The starting design is a nanobody modelled against a GntR-family transcriptional regulator from Catonella, possibly a single domain of that protein. It sits side-on against a mostly helical surface, using its framework as well as its CDR loops.

Target sequence: MAWSLDEGLPIYPQLMDEIRRRIVTEVYKAGDRIPSVRELAAEAEVNANTMQKALSELEREELLVTMRSTGRTVTQDVEKIKGTKKTMAEREISRCMTYMRELGYSMEEIQNLIANYKA

Starting nanobody: EVQLVESGGGVVQPGGSLRLSCVASRIPFGLISMAWYRQTPGNQRDWLATISSFGTANYADSVKGRFTVSRDNAKNTVYLQMNSLRPEDTALYYCRDSDYDYWGQGTLVTVSS

Backbone model:
Amino acid sequence: MAWSLDEGLPIYPQLMDEIRRRIVTEVYKAGDRIPSVRELAAEAEVNANTMQKALSELEREELLVTMRSTGRTVTQDVEKIKGTKKTMAEREISRCMTYMRELGYSMEEIQNLIANYKA
Amino acid sequence: EVQLVESGGGVVQPGGSLRLSCVASRIPFGLISMAWYRQTPGNQRDWLATISSFGTANYADSVKGRFTVSRDNAKNTVYLQMNSLRPEDTALYYCRDSDYDYWGQGTLVTVSS
């Protein structure tokens, strides 16, 4: 599974976001064990300490859970996963809206562009 | 330089309420998620709540139903309303900019009779 890291930006937040994306898209399903720190660090081609920091922060945010007998797993709390997905989408909308306003688009113009968008 | 300044901490009896504020400066506040954490001595910081730029809130299990996070983007301020306080809520409370990883200095909440 490919990682898409921008070396011009801090690596740590990008690792967190990719793991969040895998969780909200069910690449890692609720309750499932995720790959080890070593496996994820090798896959992402990053230092294991940096990956450990990212995983520890996701655990502090209750998206990952460490259990004595099973290691690190995705939370079983589906509402936390849904909340994360919504927050990630809202962040992307905020970034898009900010850039469009910097280009000089009005809110009405932005709404029209979105309404006419064909994926 | 970015500044996050918490206020509103104090001493309160069990069952009481407090409202914490965090004022942010020199940051694009309307674009970022804000979070509240707390820390007891000898322990790492525990996440309590996150609020998106849209006002969508997520809560830790330990505070769900008792704490409410809100924000006022016009004032660059995030709030934590804490109700039904318990002695185990005694801690140093921090706000955090989740997107750029900036932290405030903290405000102390003491719940005791």

Residues are numbered sequentially along each chain, so the nanobody's numbers do not follow an antibody scheme. The structures and outcomes here are all computed, with no measured affinity behind them.

The nanobody's CDR2 lies along one target helix: S52 and T56 hydrogen-bond to the target's E90, S53 to S94 and N58 to T87, while F54 rests against E90 and I93. L31 in CDR1 meets S94 and T98 on the same helix. Nearby, framework residues Y37, Q44 and W47 face the target's E57, R60, E61 and E62, and R96 in CDR3 forms salt bridges with E57 and E61. Framework D61 pairs with the target's K80 but also lies near the like charges of E62 and D77.

Each trial makes one edit to the parent, meaning the best design so far, and is compared with it.

The first trial is S53E, in CDR2, and its predicted effect is negative. The serine hydrogen-bonds to the target's S94, whereas the glutamate variant cannot be placed on the target with confidence. A longer side chain may not fit here, and its negative charge would sit near the target's E90. The starting design remains the parent.

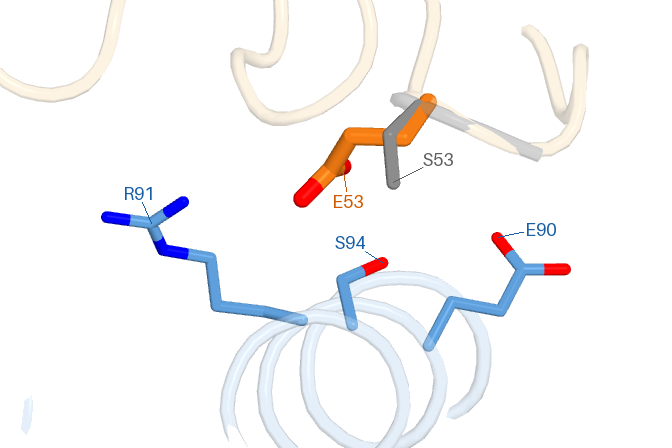
S53E beside the target's E90, R91 and S94, with the old side chain in gray, the new one in orange and target residues in blue. Throughout, dashed lines are the polar contacts of just the one model drawn; the discussion ignores those that don't recur across predictions.

Next comes S33I in CDR1, which is expected to enhance affinity. The small serine only grazes the target's T87, while isoleucine packs against both T87 and R91. Threonine's methyl group and arginine's hydrocarbon stem offer nonpolar surface, which the branched side chain probably covers better. I33 is carried forward.

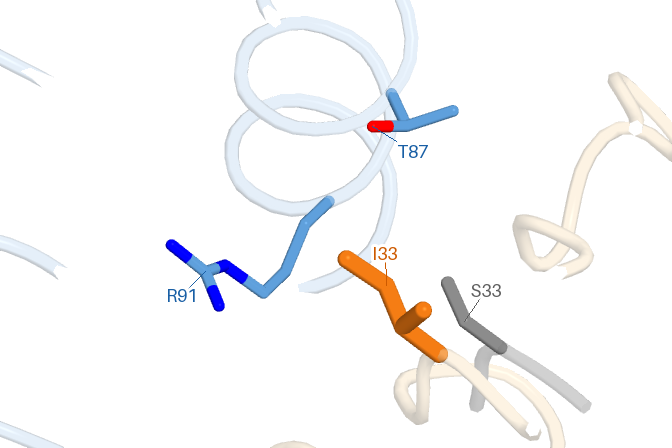
S33I with the target's T87 and R91.

With T56V in CDR2, the modelled interaction gets much weaker. The threonine leans on the target's K86 and T87 and hydrogen-bonds to E90, but the valine variant has no dependable binding geometry. Valine is nearly the same shape, with a methyl in place of the hydroxyl, so the lost hydrogen bond is the likely cause. T56 stays.

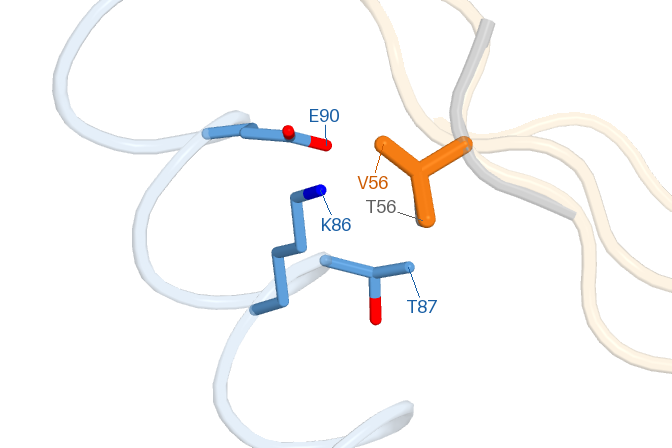
T56V laid onto the parent's pose, with the target's K86, T87 and E90.

R96L, in CDR3, comes out far behind in the prediction. Arginine bridges the target's E57 and E61, and with leucine the complex becomes too uncertain to read. A shorter, uncharged side chain cannot form salt bridges, so it presumably leaves this acidic patch without its counter-charge. The parent keeps R96.

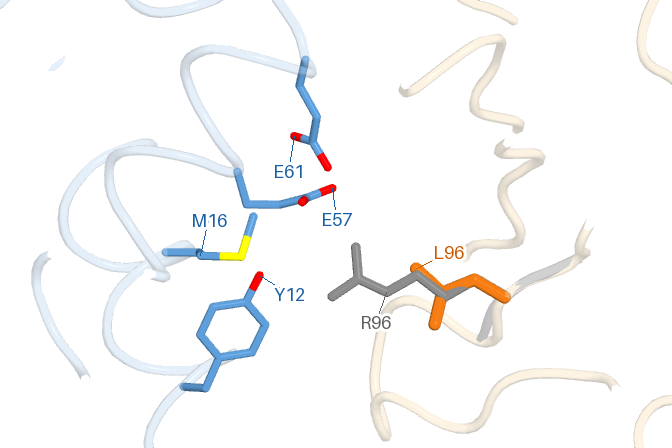
R96L overlaid on the parent's pose, near the target's Y12, M16, E57 and E61.

Back in CDR2, N58E ranks far lower. In this parent the asparagine rests against the target's G83, and the glutamate variant finds no convincing placement. Glycine has no side chain, so position 58 lies close to the helix backbone, where a carboxylate may be costly to strip of water even with the target's K80 nearby. The edit is dropped.

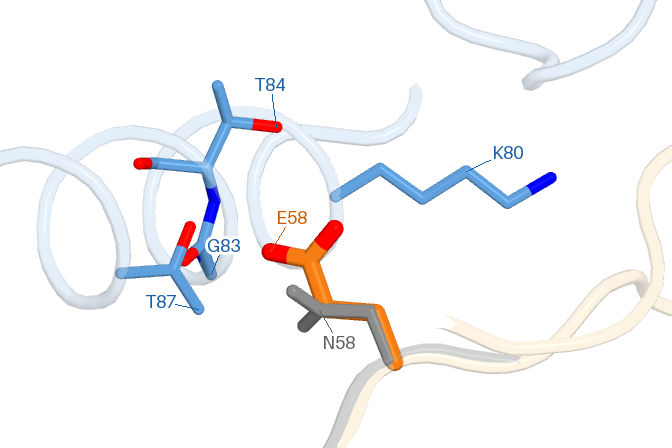
N58E superimposed on the parent's pose, with the target's K80, G83, T84 and T87.

For D99W in CDR3, the predicted effect is strongly negative. The parent's aspartate forms a salt bridge with the target's R91, while the tryptophan variant yields no reliable complex. The edit removes a charge and adds a large ring at once, and either could be responsible. D99 is retained.

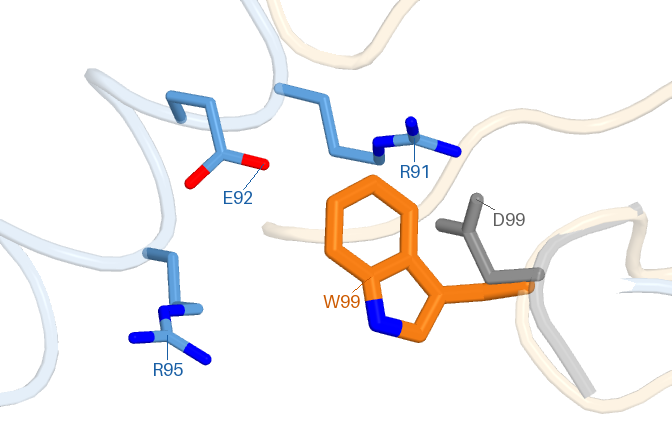
D99W placed on the parent's pose, with the target's R91, E92 and R95.

S53P, in CDR2, comes out ahead in the prediction. The hydrogen bond to the target's S94 gives way to packing against R91 and S94, and the nanobody's N58 gains a hydrogen bond to the backbone of the target's G83. Proline is compact and restricts its own backbone, so it may both fit the space and steady the loop. Together with the glutamate result, this suggests that fit matters more here than hydrogen bonding. The parent now carries I33 and P53.

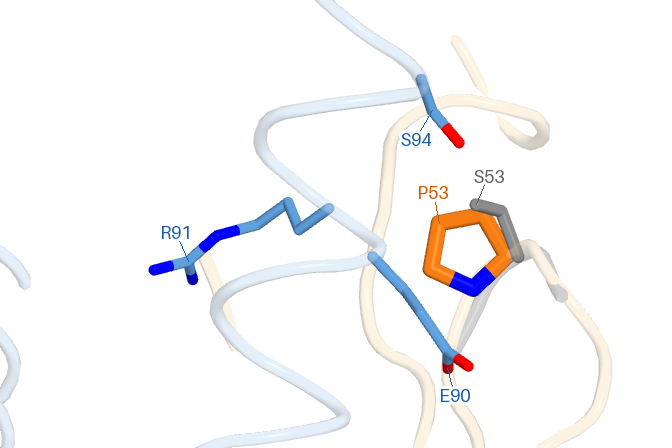
S53P next to the target's E90, R91 and S94.

At the same position, P53L is expected to reduce affinity sharply. Proline sits against the target's R91 and S94, but with leucine the nanobody's placement is unresolved. Nonpolar character alone does not seem to be enough. Leucine and glutamate both reach farther than serine or proline, which points to a spot with little spare room. P53 stays.

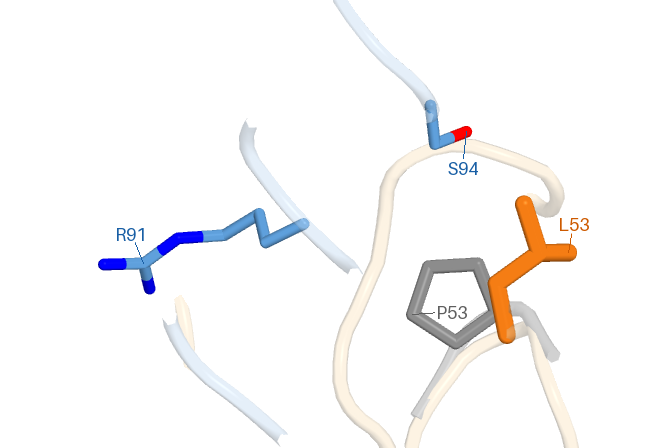
P53L with the target's R91 and S94.

One residue earlier in CDR2, S52H makes the modelled interaction much weaker. The serine tucks against the target's T87 and E90 and hydrogen-bonds to E90, while the histidine variant gives no trustworthy pose. Histidine can donate a hydrogen bond too, but its ring is probably too large to do so from this close. The serine is kept.

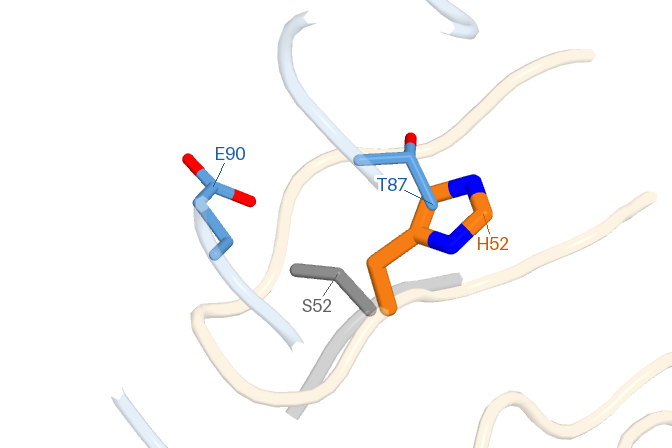
S52H facing the target's T87 and E90.

I33S restores the original CDR1 residue, now with P53 present, and ranks far lower. Isoleucine packs on the target's T87 and R91, and without it no clear docking emerges. This agrees with the earlier swap in the opposite direction and suggests that proline cannot stand in for the packing at position 33. The parent keeps I33.

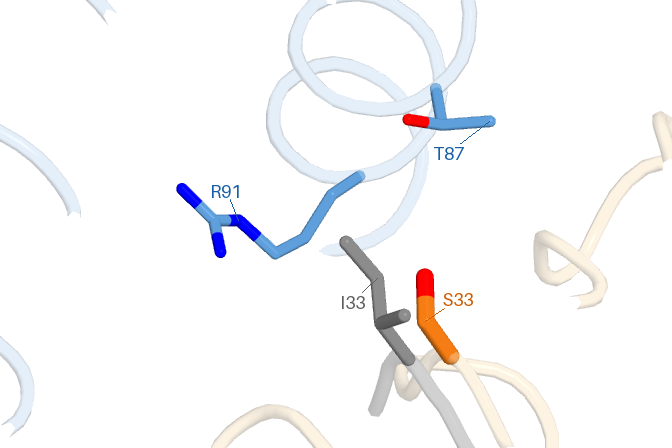
I33S with the target's T87 and R91.

T56V is tried again, this time on the parent with P53, and it comes out far behind in the prediction. Threonine still touches the target's K86 and T87 and bonds to E90, and the valine variant again has no credible placement. The same result on two parents strengthens the inference that the hydroxyl matters. T56 remains.

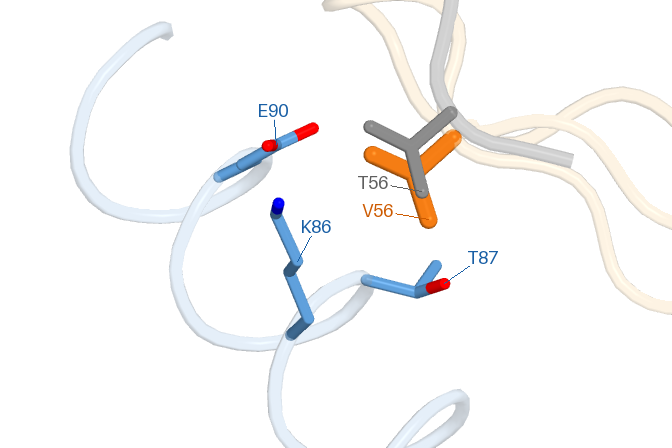
T56V beside the target's K86, T87 and E90.

G30N, in CDR1, leaves the predicted affinity about the same. Glycine just brushes the target's S94, and asparagine makes only glancing contact with S94 and T98, as might be expected at the rim of an interface. The nanobody's R96 also loses its salt bridge to the target's E61, a distant change that these local contacts do not explain. The parent is unchanged.

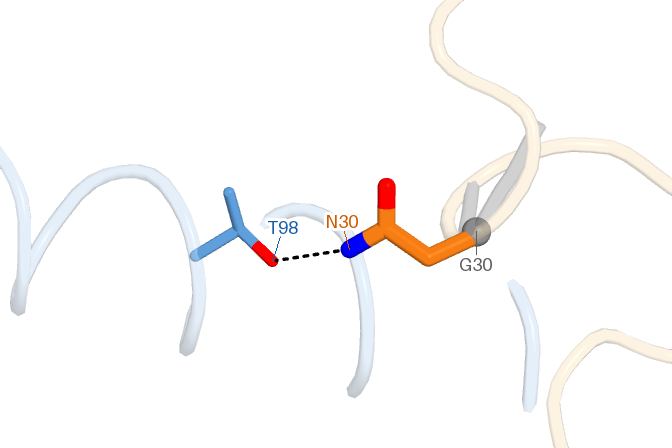
G30N near the target's T98.

The predicted effect of F54N, in CDR2, is strongly negative. Phenylalanine spreads across the target's E90, I93 and S94, whereas the asparagine variant does not settle into a well-defined complex. A small polar amide is probably a poor substitute for a broad ring covering hydrophobic I93. F54 stays in place.

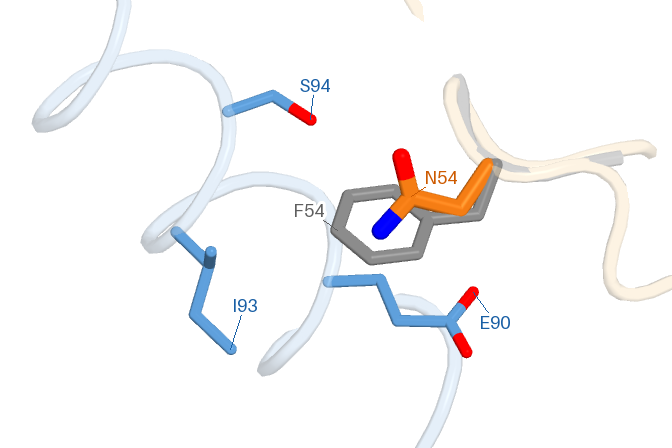
F54N with the target's E90, I93 and S94.

Returning to CDR3, D99S is expected to reduce affinity. In this parent the aspartate packs on the target's R91 and forms salt bridges with R91 and R95, while serine only skims P13 and R95. The nanobody's R96 gains a hydrogen bond to the target's Y12 but loses its bridge to E61. Since both a small and a large neutral residue fall behind at position 99, the negative charge looks like the useful feature. D99 is kept.

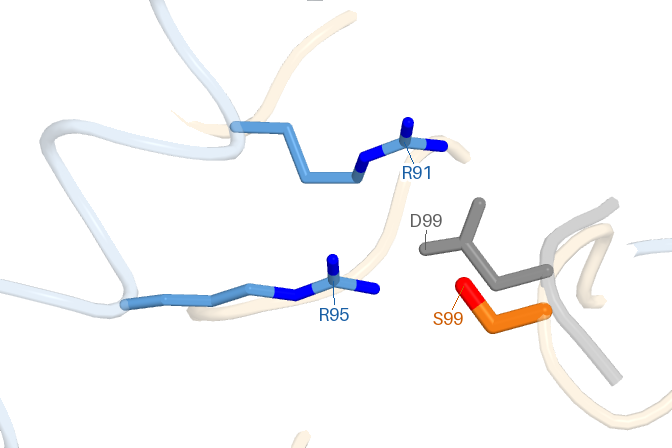
D99S alongside the target's R91 and R95.

With N58I in CDR2, the modelled interaction gets stronger. Asparagine rests on the target's G83 and hydrogen-bonds to its backbone. Isoleucine gives up that bond but packs across K80, G83, T84 and T87. The glycine probably leaves a shallow hollow lined by threonines and the lysine's stem, which would suit a nonpolar side chain and also fit the poor showing of glutamate. I58 joins I33 and P53 in the parent.

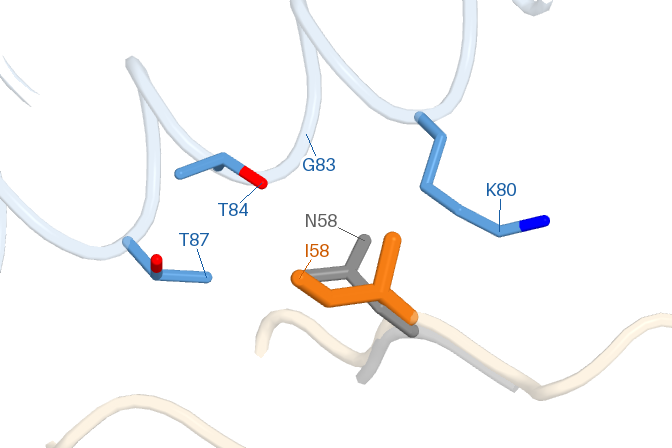
N58I among the target's K80, G83, T84 and T87.

I33W, in CDR1, ranks far lower. Tryptophan packs on the target's T87 and R91 just as isoleucine does, but contacts disappear elsewhere: the nanobody's L31 no longer packs on the target's R95, nor Y37 on E57, nor P53 on R91. The bulky ring may be propping the two surfaces apart. With serine apparently too small and tryptophan too large, I33 stays.

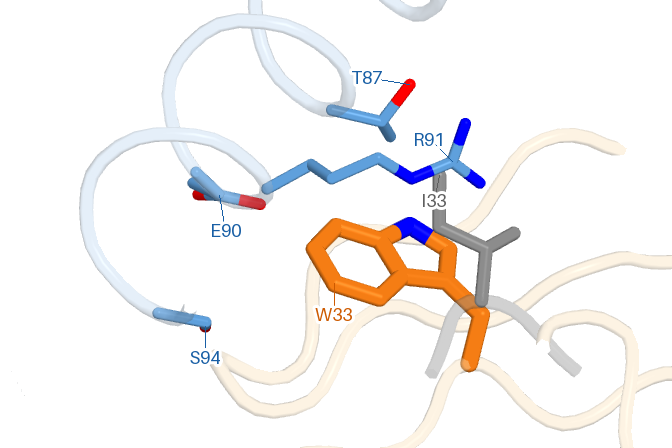
I33W with the target's T87, E90, R91 and S94.

The best design overall carries S33I, S53P and N58I. It comes out far ahead of the start in the prediction, although its modelled interface is only moderately confident.

Final nanobody: EVQLVESGGGVVQPGGSLRLSCVASRIPFGLIIMAWYRQTPGNQRDWLATISPFGTAIYADSVKGRFTVSRDNAKNTVYLQMNSLRPEDTALYYCRDSDYDYWGQGTLVTVSS

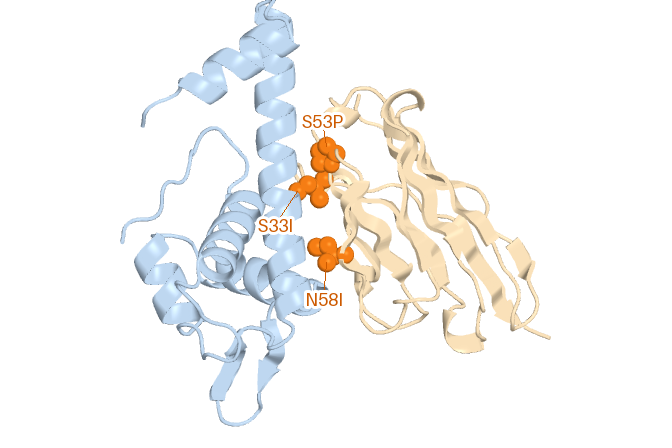
The whole final complex, with the target in pale blue, the nanobody in pale orange and the side chains that differ from the start as orange spheres.

For this target, the predictions favor close-fitting nonpolar side chains along the helix that runs from K80 to T98. On the nanobody, that means mid-sized isoleucines at 33, against T87 and R91, and at 58, over G83. It also means a compact proline at 53 and an aromatic ring at 54 covering I93.

Around that packing, they favor keeping specific polar partners: the small hydroxyl-bearing S52 and T56 for the target's E90, positive R96 for E57 and E61, and negative D99 for R91 and R95. Position 30 seems more tolerant, judging from one edit. The nanobody's L31, Y37, Q44, W47, D61 and D101 also touch the target but are never varied, so their preferences are unknown.

The changes to avoid, by these predictions, are extra bulk at 33, 52 or 53, glutamate at 53 or 58, small polar residues at 33 or 54, and removing the hydroxyl at 56 or the charges at 96 and 99.